# Designing a minibinder against an Acinetobacter decarboxylase

The target is 2-oxo-4-hydroxy-4-carboxy-5-ureidoimidazoline decarboxylase from Acinetobacter.

Target sequence: MQLTVFNHSSSTEIQDVLIRCVNIPSWVKAIDKMRPYKSKEALLDFAKTLAQNWTWQEILGALNEHPKIGEKPKTENSYSNKEQEKISTKSQDKIALVQANMAYENKFGFIFLIKAMGLSTSQVLTEIELRLENNLDTEKKCVHEQLMLITLLRLEQEIV

Starting binder sequence: QYYIFIFELKKYDEKEIKRRLKRLRDEGKLKKGVYVAFIYEDDYGLLMILTLSPKEAEKMLKSQ

Co-folded model of the target and the binder:
């Protein structure tokens, strides 16, 4: 949407847009309250400043919205996934990725988060294995950074 | 030791996930020592890995 539309739309419409970027109600409400913004850059800078100050509990709330057991349905389907299913049962990289993800969740108690756009399965596996070696405090900082990058990318894509 | 069934989906699709879980259950494959993983992208291209124990898979089959 255009910035002028963002600035003058209802709070209900804008909060729906912002919650799709990240489900952190304090961040959503603060961005809505501070409308209008003089530029896209001003909006993104303020959104980034707020995100830098997220507490771990707010971040955990957003992570828990990602489906682990069917909690967040998405409506898209693809037949090609069934063909890839047969390949993945024989792919050592895919098996290793799932095993590393299970180890990650067991060690840290939260889901693995990475901005994976453009990464291969092998590259994601390398990253999980590196982050598995982090202590909890270091890994929380990594998750905070990744969620912030993803959120700001989503917000940038909403504003033309 | 454990065994993993891995399914790749283009997008999250609860009906397809439930269909595959039901098939595994009907074939007697949702038992102790087995995990089921779904790898997919969300609406923003974020890689998602949903890993389910047999108990978690049964819970998902019961949810509507």
């Amino acid at each position: 949407m255009q910035l002028t539309v963002f600035n003058h739309s209802s709070s209900t419409e804008i909060q729906d847009v912002l919650i799709r970027c990240v489900n952190i109600p304090s961040w959503v409400k603060a961005i809505d309250k501070m409308r209008p913004y003089k530029s896209k850059e001003a909006l993104l800078d303020f959104a980034k400043t707020l995100a830098q100050n997220w507490t771990w509990q707010e971040i955990l709330g957003a992570l828990n919205e990602h489906p682990k057991i069917g909690e967040k349905p998405k409506t898209e389907n693809s037949y090609s996934n069934k063909e890839q299913e047969k390949i993945s049962t024989k792919s050592q990289d895919k098996i290793a990725l799932v095993q590393a993800n299970m180890a990650y969740e067991n060690k840290f108690g939260f889901i693995f988060l990475i901005k994976a756009m453009g990464l291969s399965t092998s590259q994601v596996l390398t990253e999980i294995e590196l982050r598995l070696e982090n202590n909890l405090d270091t890994e929380k900082k990594c998750v905070h950074e990744q969620l912030m990058l993803i959120t700001l990318l989503r917000l940038e894509q909403e504003i033309v | 030791q454990y065994y993993i069934f891995i399914f790749e989906l283009k997008k999250y699709d609860e009906k397809e996930i439930k269909r595959r879980l039901k098939r595994l259950r009907d074939e007697g494959k949702l038992k102790k020592g087995v995990y089921v993983a779904f790898i997919y992208e969300d609406d923003y291209g974020l890689l998602m890995i949903l890993t389910l124990s047999p108990k978690e898979a049964e819970k998902m089959l019961k949810s509507q």

The structures and binding outcomes here are all predictions, with no affinity measurements behind them.

## The strands and their nonpolar partners

From what the model says, Y2F + D43E + L46D likely diminishes binding relative to the starting design, which remains the template (the best design so far). In the template, Y2 rests on target M102, L46 lies against target L113 and I150, and D43 has no steady partner. The mutant cannot be placed reliably. A charge in a nonpolar site is a plausible cause, though L46D is not tested alone.

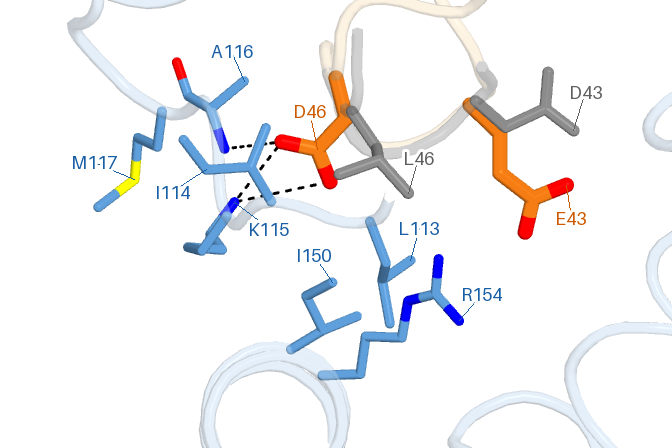
L46D and D43E near target L113, I150 and R154, with old side chains gray, new ones orange and target residues blue. Dashes in these pictures mark polar contacts in a single prediction; the text goes by what most predictions agree on, which may be fewer bonds.

The binder with I4M + I6F + E16K should bind less avidly than the template. Binder I4 and I6 together cover target I95, V98 and M102, while E16 makes no lasting contact. No dependable pose emerges, so it is only an inference that longer or bulkier side chains fit this patch poorly.

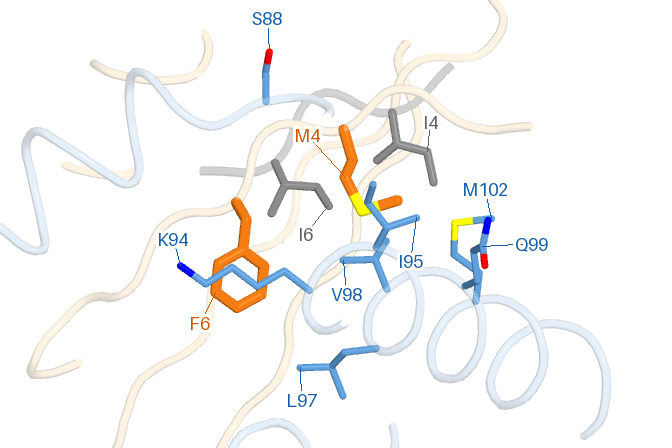
I6F and I4M beside target I95, V98 and M102.

The modelled interface after F7N + E56F is plausibly about as stable as before. Neither position holds the target, before or after. The binder shifts, bringing I6 against target I87 and I39 against target K94, without evident benefit. The template is unchanged.

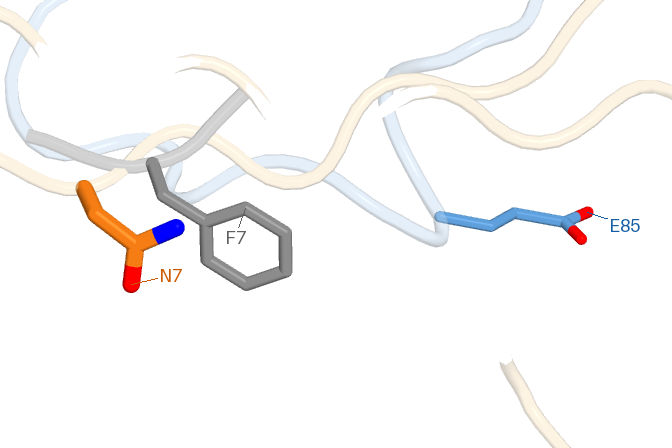
F7N with target E85.

L46Q + M48F, within the binder's third strand, is predicted to favor binding. Q46 keeps leucine's contact with target I150 and trades the one with L113 for a hydrogen bond to the target's I114 backbone. F48 leans on target H66, as methionine does. The pose shifts, and new contacts include a hydrogen bond from binder Y44 to target E158. A neutral amide may suit position 46 better than aspartate's charge, though either mutation could supply the gain. Both enter the template.

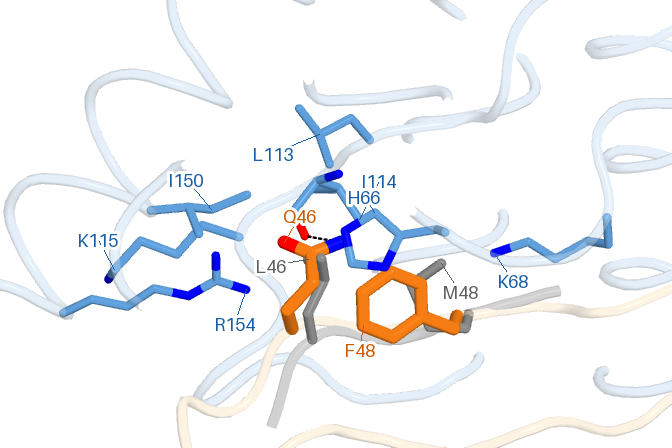
L46Q and M48F among target H66, L113, I114 and I150.

With I6A + E41K, the computed affinity rises. A6 meets target K94 in place of I95 and V98, while position 41 still lacks a steady partner. As the binder resettles, I4 reaches target Q99, L47 meets target I114, and Q46 redirects its hydrogen bond to target R154; the Y44 bond is lost. The smaller alanine may permit this seating. Both mutations are carried forward.

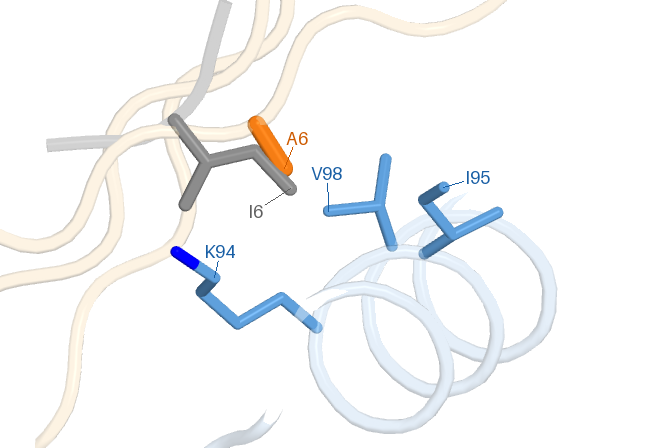
I6A beside target K94, I95 and V98.

## The strands and their flanking loops

With E8P + D43E + F48M, the binder is expected to bind much less tightly. The template's E8 lies against target K94 and its F48 against target H66 and P67, but the mutant has no trustworthy pose. Methionine at 48 is tolerated in the starting design, so suspicion falls more on proline, which can disrupt a strand. D43E, at a position without steady contacts, cannot be excluded.

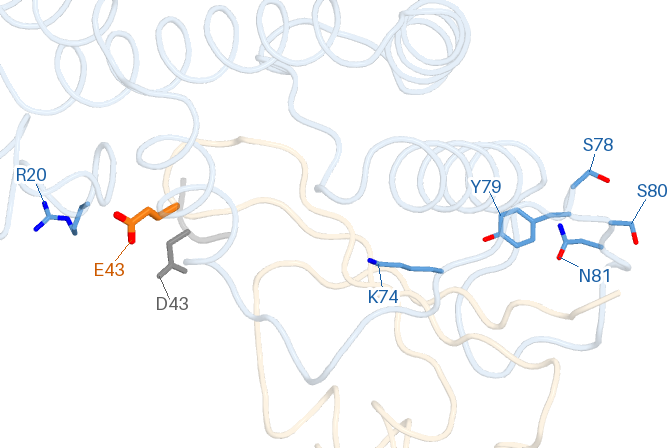
D43E with target K74, S78, Y79 and N81.

According to the model, K41Y + L52F likely diminishes binding greatly. Neither position engages the target steadily in either design, so local contacts do not explain the drop. The effect may be indirect: the binder moves, gaining contacts with target P67 and V124 but separating A6 from target K94, Q46 from target R154 and L47 from target I114.

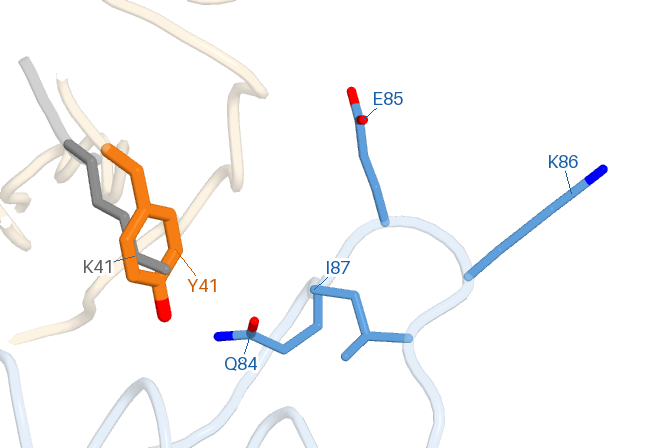
K41Y with target Q84, E85, K86 and I87.

The binder with I4S + Y44T is predicted to bind far less avidly than the template. I4 spans target I95, V98 and Q99, whereas the small, polar serine only grazes I95. In the shifted pose, T44 retains tyrosine's contact with target R154 and adds L153. Lost nonpolar packing at position 4 therefore seems the likelier cause.

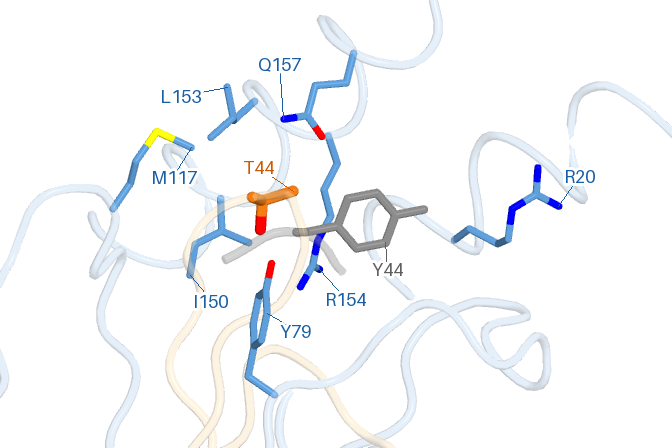
Y44T near target L153, R154 and Q157.

After L50G + M60E, the computed interface is plausibly about as stable as before. Neither L50 nor M60 has a steady partner in the template, and their replacements merely brush target I69. Binder Y40 also settles against I69, to no clear advantage, and the template stays.

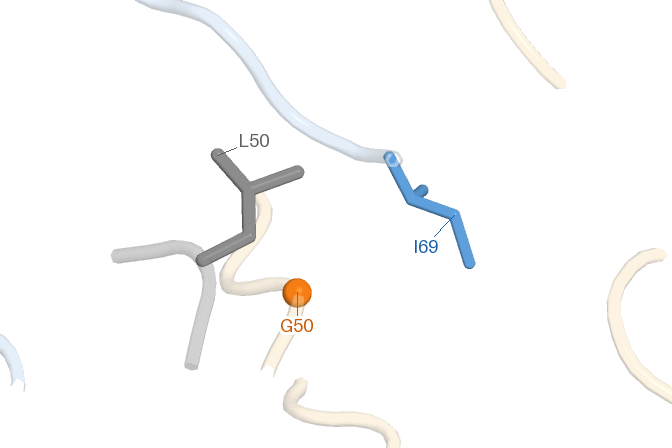
L50G beside target I69.

F48Q + L50E, within the third strand, strongly disfavors binding in the model. The aromatic ring that covers target H66 and P67 is removed, and a charge appears at the previously unengaged position 50. Losing the ring may be costly, but with no reliable pose, this mutant cannot separate the two effects.

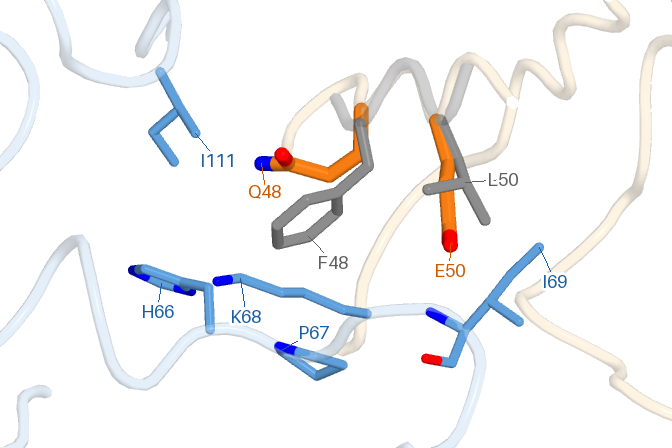
F48Q and L50E laid onto the template's pose, near target H66, P67, K68 and I69.

With E8H + K41D, the predicted affinity falls sharply, and the binder's placement becomes uncertain. Histidine removes the negative charge that binder E8 holds beside target K94, possibly weakening an attraction. K41 has no steady contact to lose, although aspartate is generally a poor fit for a strand.

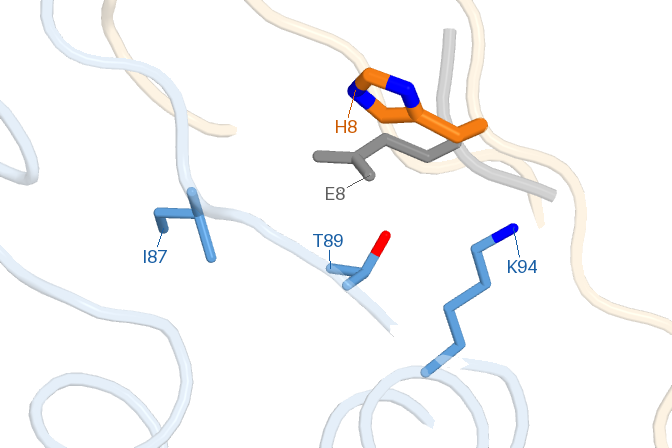
E8H near target I87, T89 and K94.

With E8Q + Y12D + K41N, the binder is expected to bind less tightly. Q8 only skims target K94, where glutamate rests against it, and A6 loses K94 as the pose shifts. D12 and N41, at positions previously without steady partners, make just glancing contact with target P67 and A116, respectively. A looser hold around K94 may account for the decline.

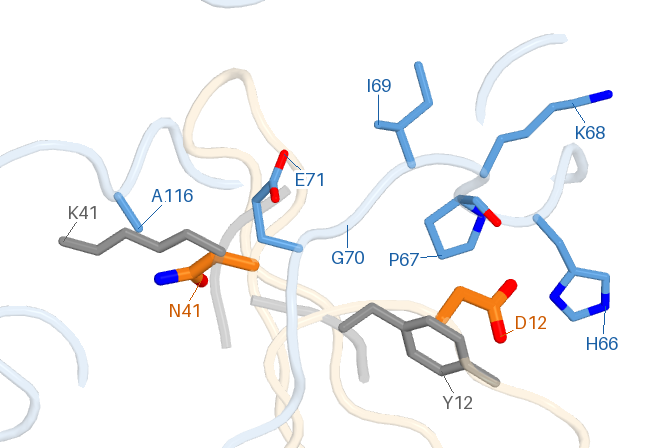
K41N and Y12D with target P67, I69 and A116.

The model indicates that K41E + Q46D likely diminishes binding greatly. The template's Q46 fits against target L113 and I150 while hydrogen bonding to R154; the mutant yields no credible pose. Glutamate at 41 is tolerated in earlier templates, which points toward Q46D. As with L46D, a short, charged side chain may be ill suited to these nonpolar neighbors, despite the nearby arginine.

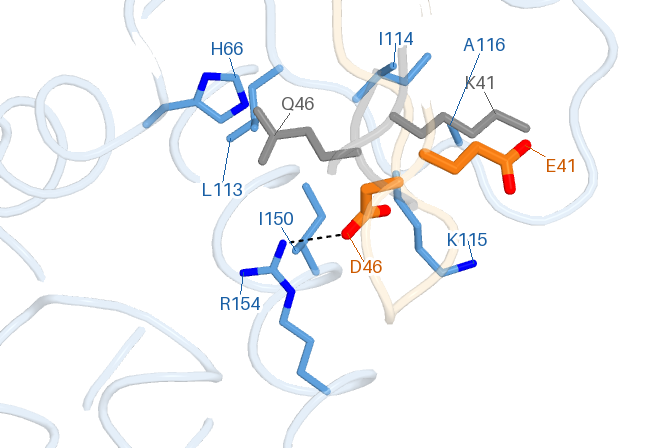
Q46D and K41E with target L113, A116, I150 and R154.

## The target's I69 loop and V98 helix

The binder with Y3E + L50E + M60F should, by prediction, bind more avidly than the template. None of the original residues has a steady partner, nor does E3. E50, however, lies along target K68 and I69, hydrogen bonds to the I69 backbone and forms a salt bridge with K72. F60 covers target I69 and G70, and the shifted binder loop K11 to D13 meets target K72, S78 and Y79.

Charge pairing and nonpolar cover on this target loop plausibly explain the gain together. The result also suggests that the earlier F48Q + L50E loss owes more to F48Q, although the backgrounds differ. All three mutations join the template.

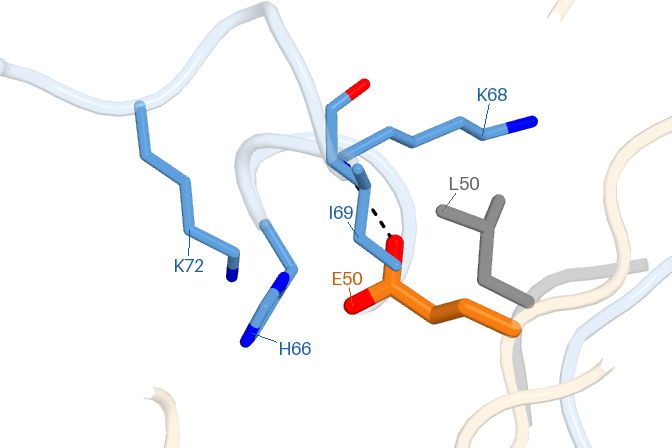
L50E beside target K68, I69 and K72.

The modelled interface after I39M + D42W is plausibly less stable. The branched I39 touches target K94, L97 and V98, but methionine keeps only K94. Tryptophan gives up the salt bridge between D42 and target R154 and finds no steady substitute. Binder E8 trades a hydrogen bond to target T121 for contact with K94, while K11 and D13 lose their packing with target Y79 and S78. Either mutation could be responsible.

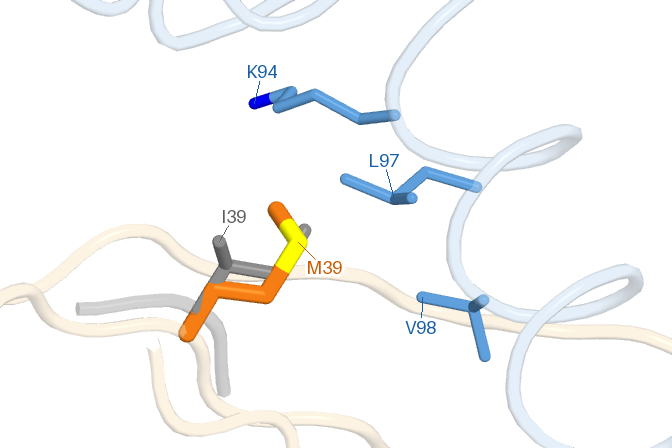
I39M beside target K94, L97 and V98.

D13G + I49N, within the binding region, is predicted to disfavor binding strongly. In the template, D13 touches target S78 and hydrogen bonds to the Y79 backbone, and I49 nestles among target L97, V98 and N101. The mutant cannot be positioned with confidence. Glycine may loosen the binder loop, and asparagine may be too polar for a largely nonpolar site.

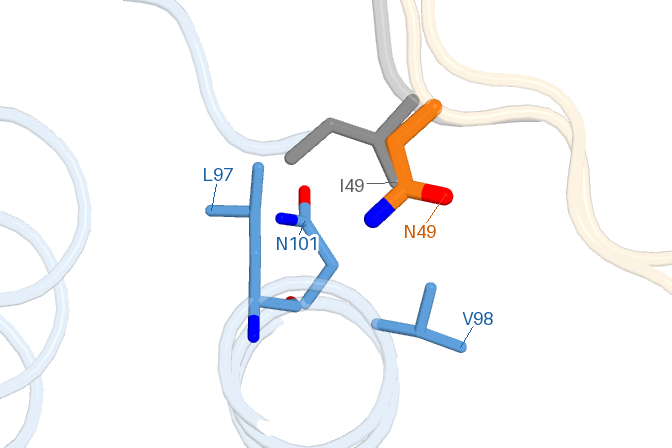
I49N among target L97, V98 and N101.

## The whole interface

The best design carries Y3E + I6A + E41K + L46Q + M48F + L50E + M60F. Its interface is modelled with confidence, and it is predicted to bind far better than the start.

Final binder sequence: QYEIFAFELKKYDEKEIKRRLKRLRDEGKLKKGVYVAFIYKDDYGQLFIETLSPKEAEKFLKSQ

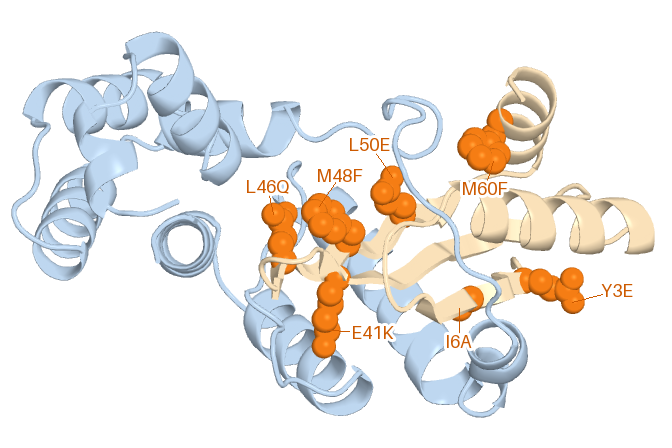
The final complex, with the target pale blue, the binder pale orange and side chains that differ from the start as orange spheres.

The predictions favor branched, nonpolar side chains at binder positions 4, 39 and 49 against the target helix around V98, with a small alanine at 6 and glutamate at 8. Binder G45 and L47 form backbone hydrogen bonds with target A116 and I114, and in the final pose K41 bonds to the backbone of target A116 and L119. Nearby, the favored arrangement is a neutral Q46 that both packs and hydrogen bonds, with an acidic D42 facing target R154. Along the target loop from H66 to Y79, it is aromatic F48 and F60, an acidic E50 paired with target K72, and a hydrogen-bonding D13.

The predictions disfavor mutants with aspartate at 46, polar residues at 4, 48 or 49, a bulky ring at 6, proline in the first strand, or loss of the acids at 8 and 42. Because every mutant combines mutations, each of these single-position preferences remains an inference.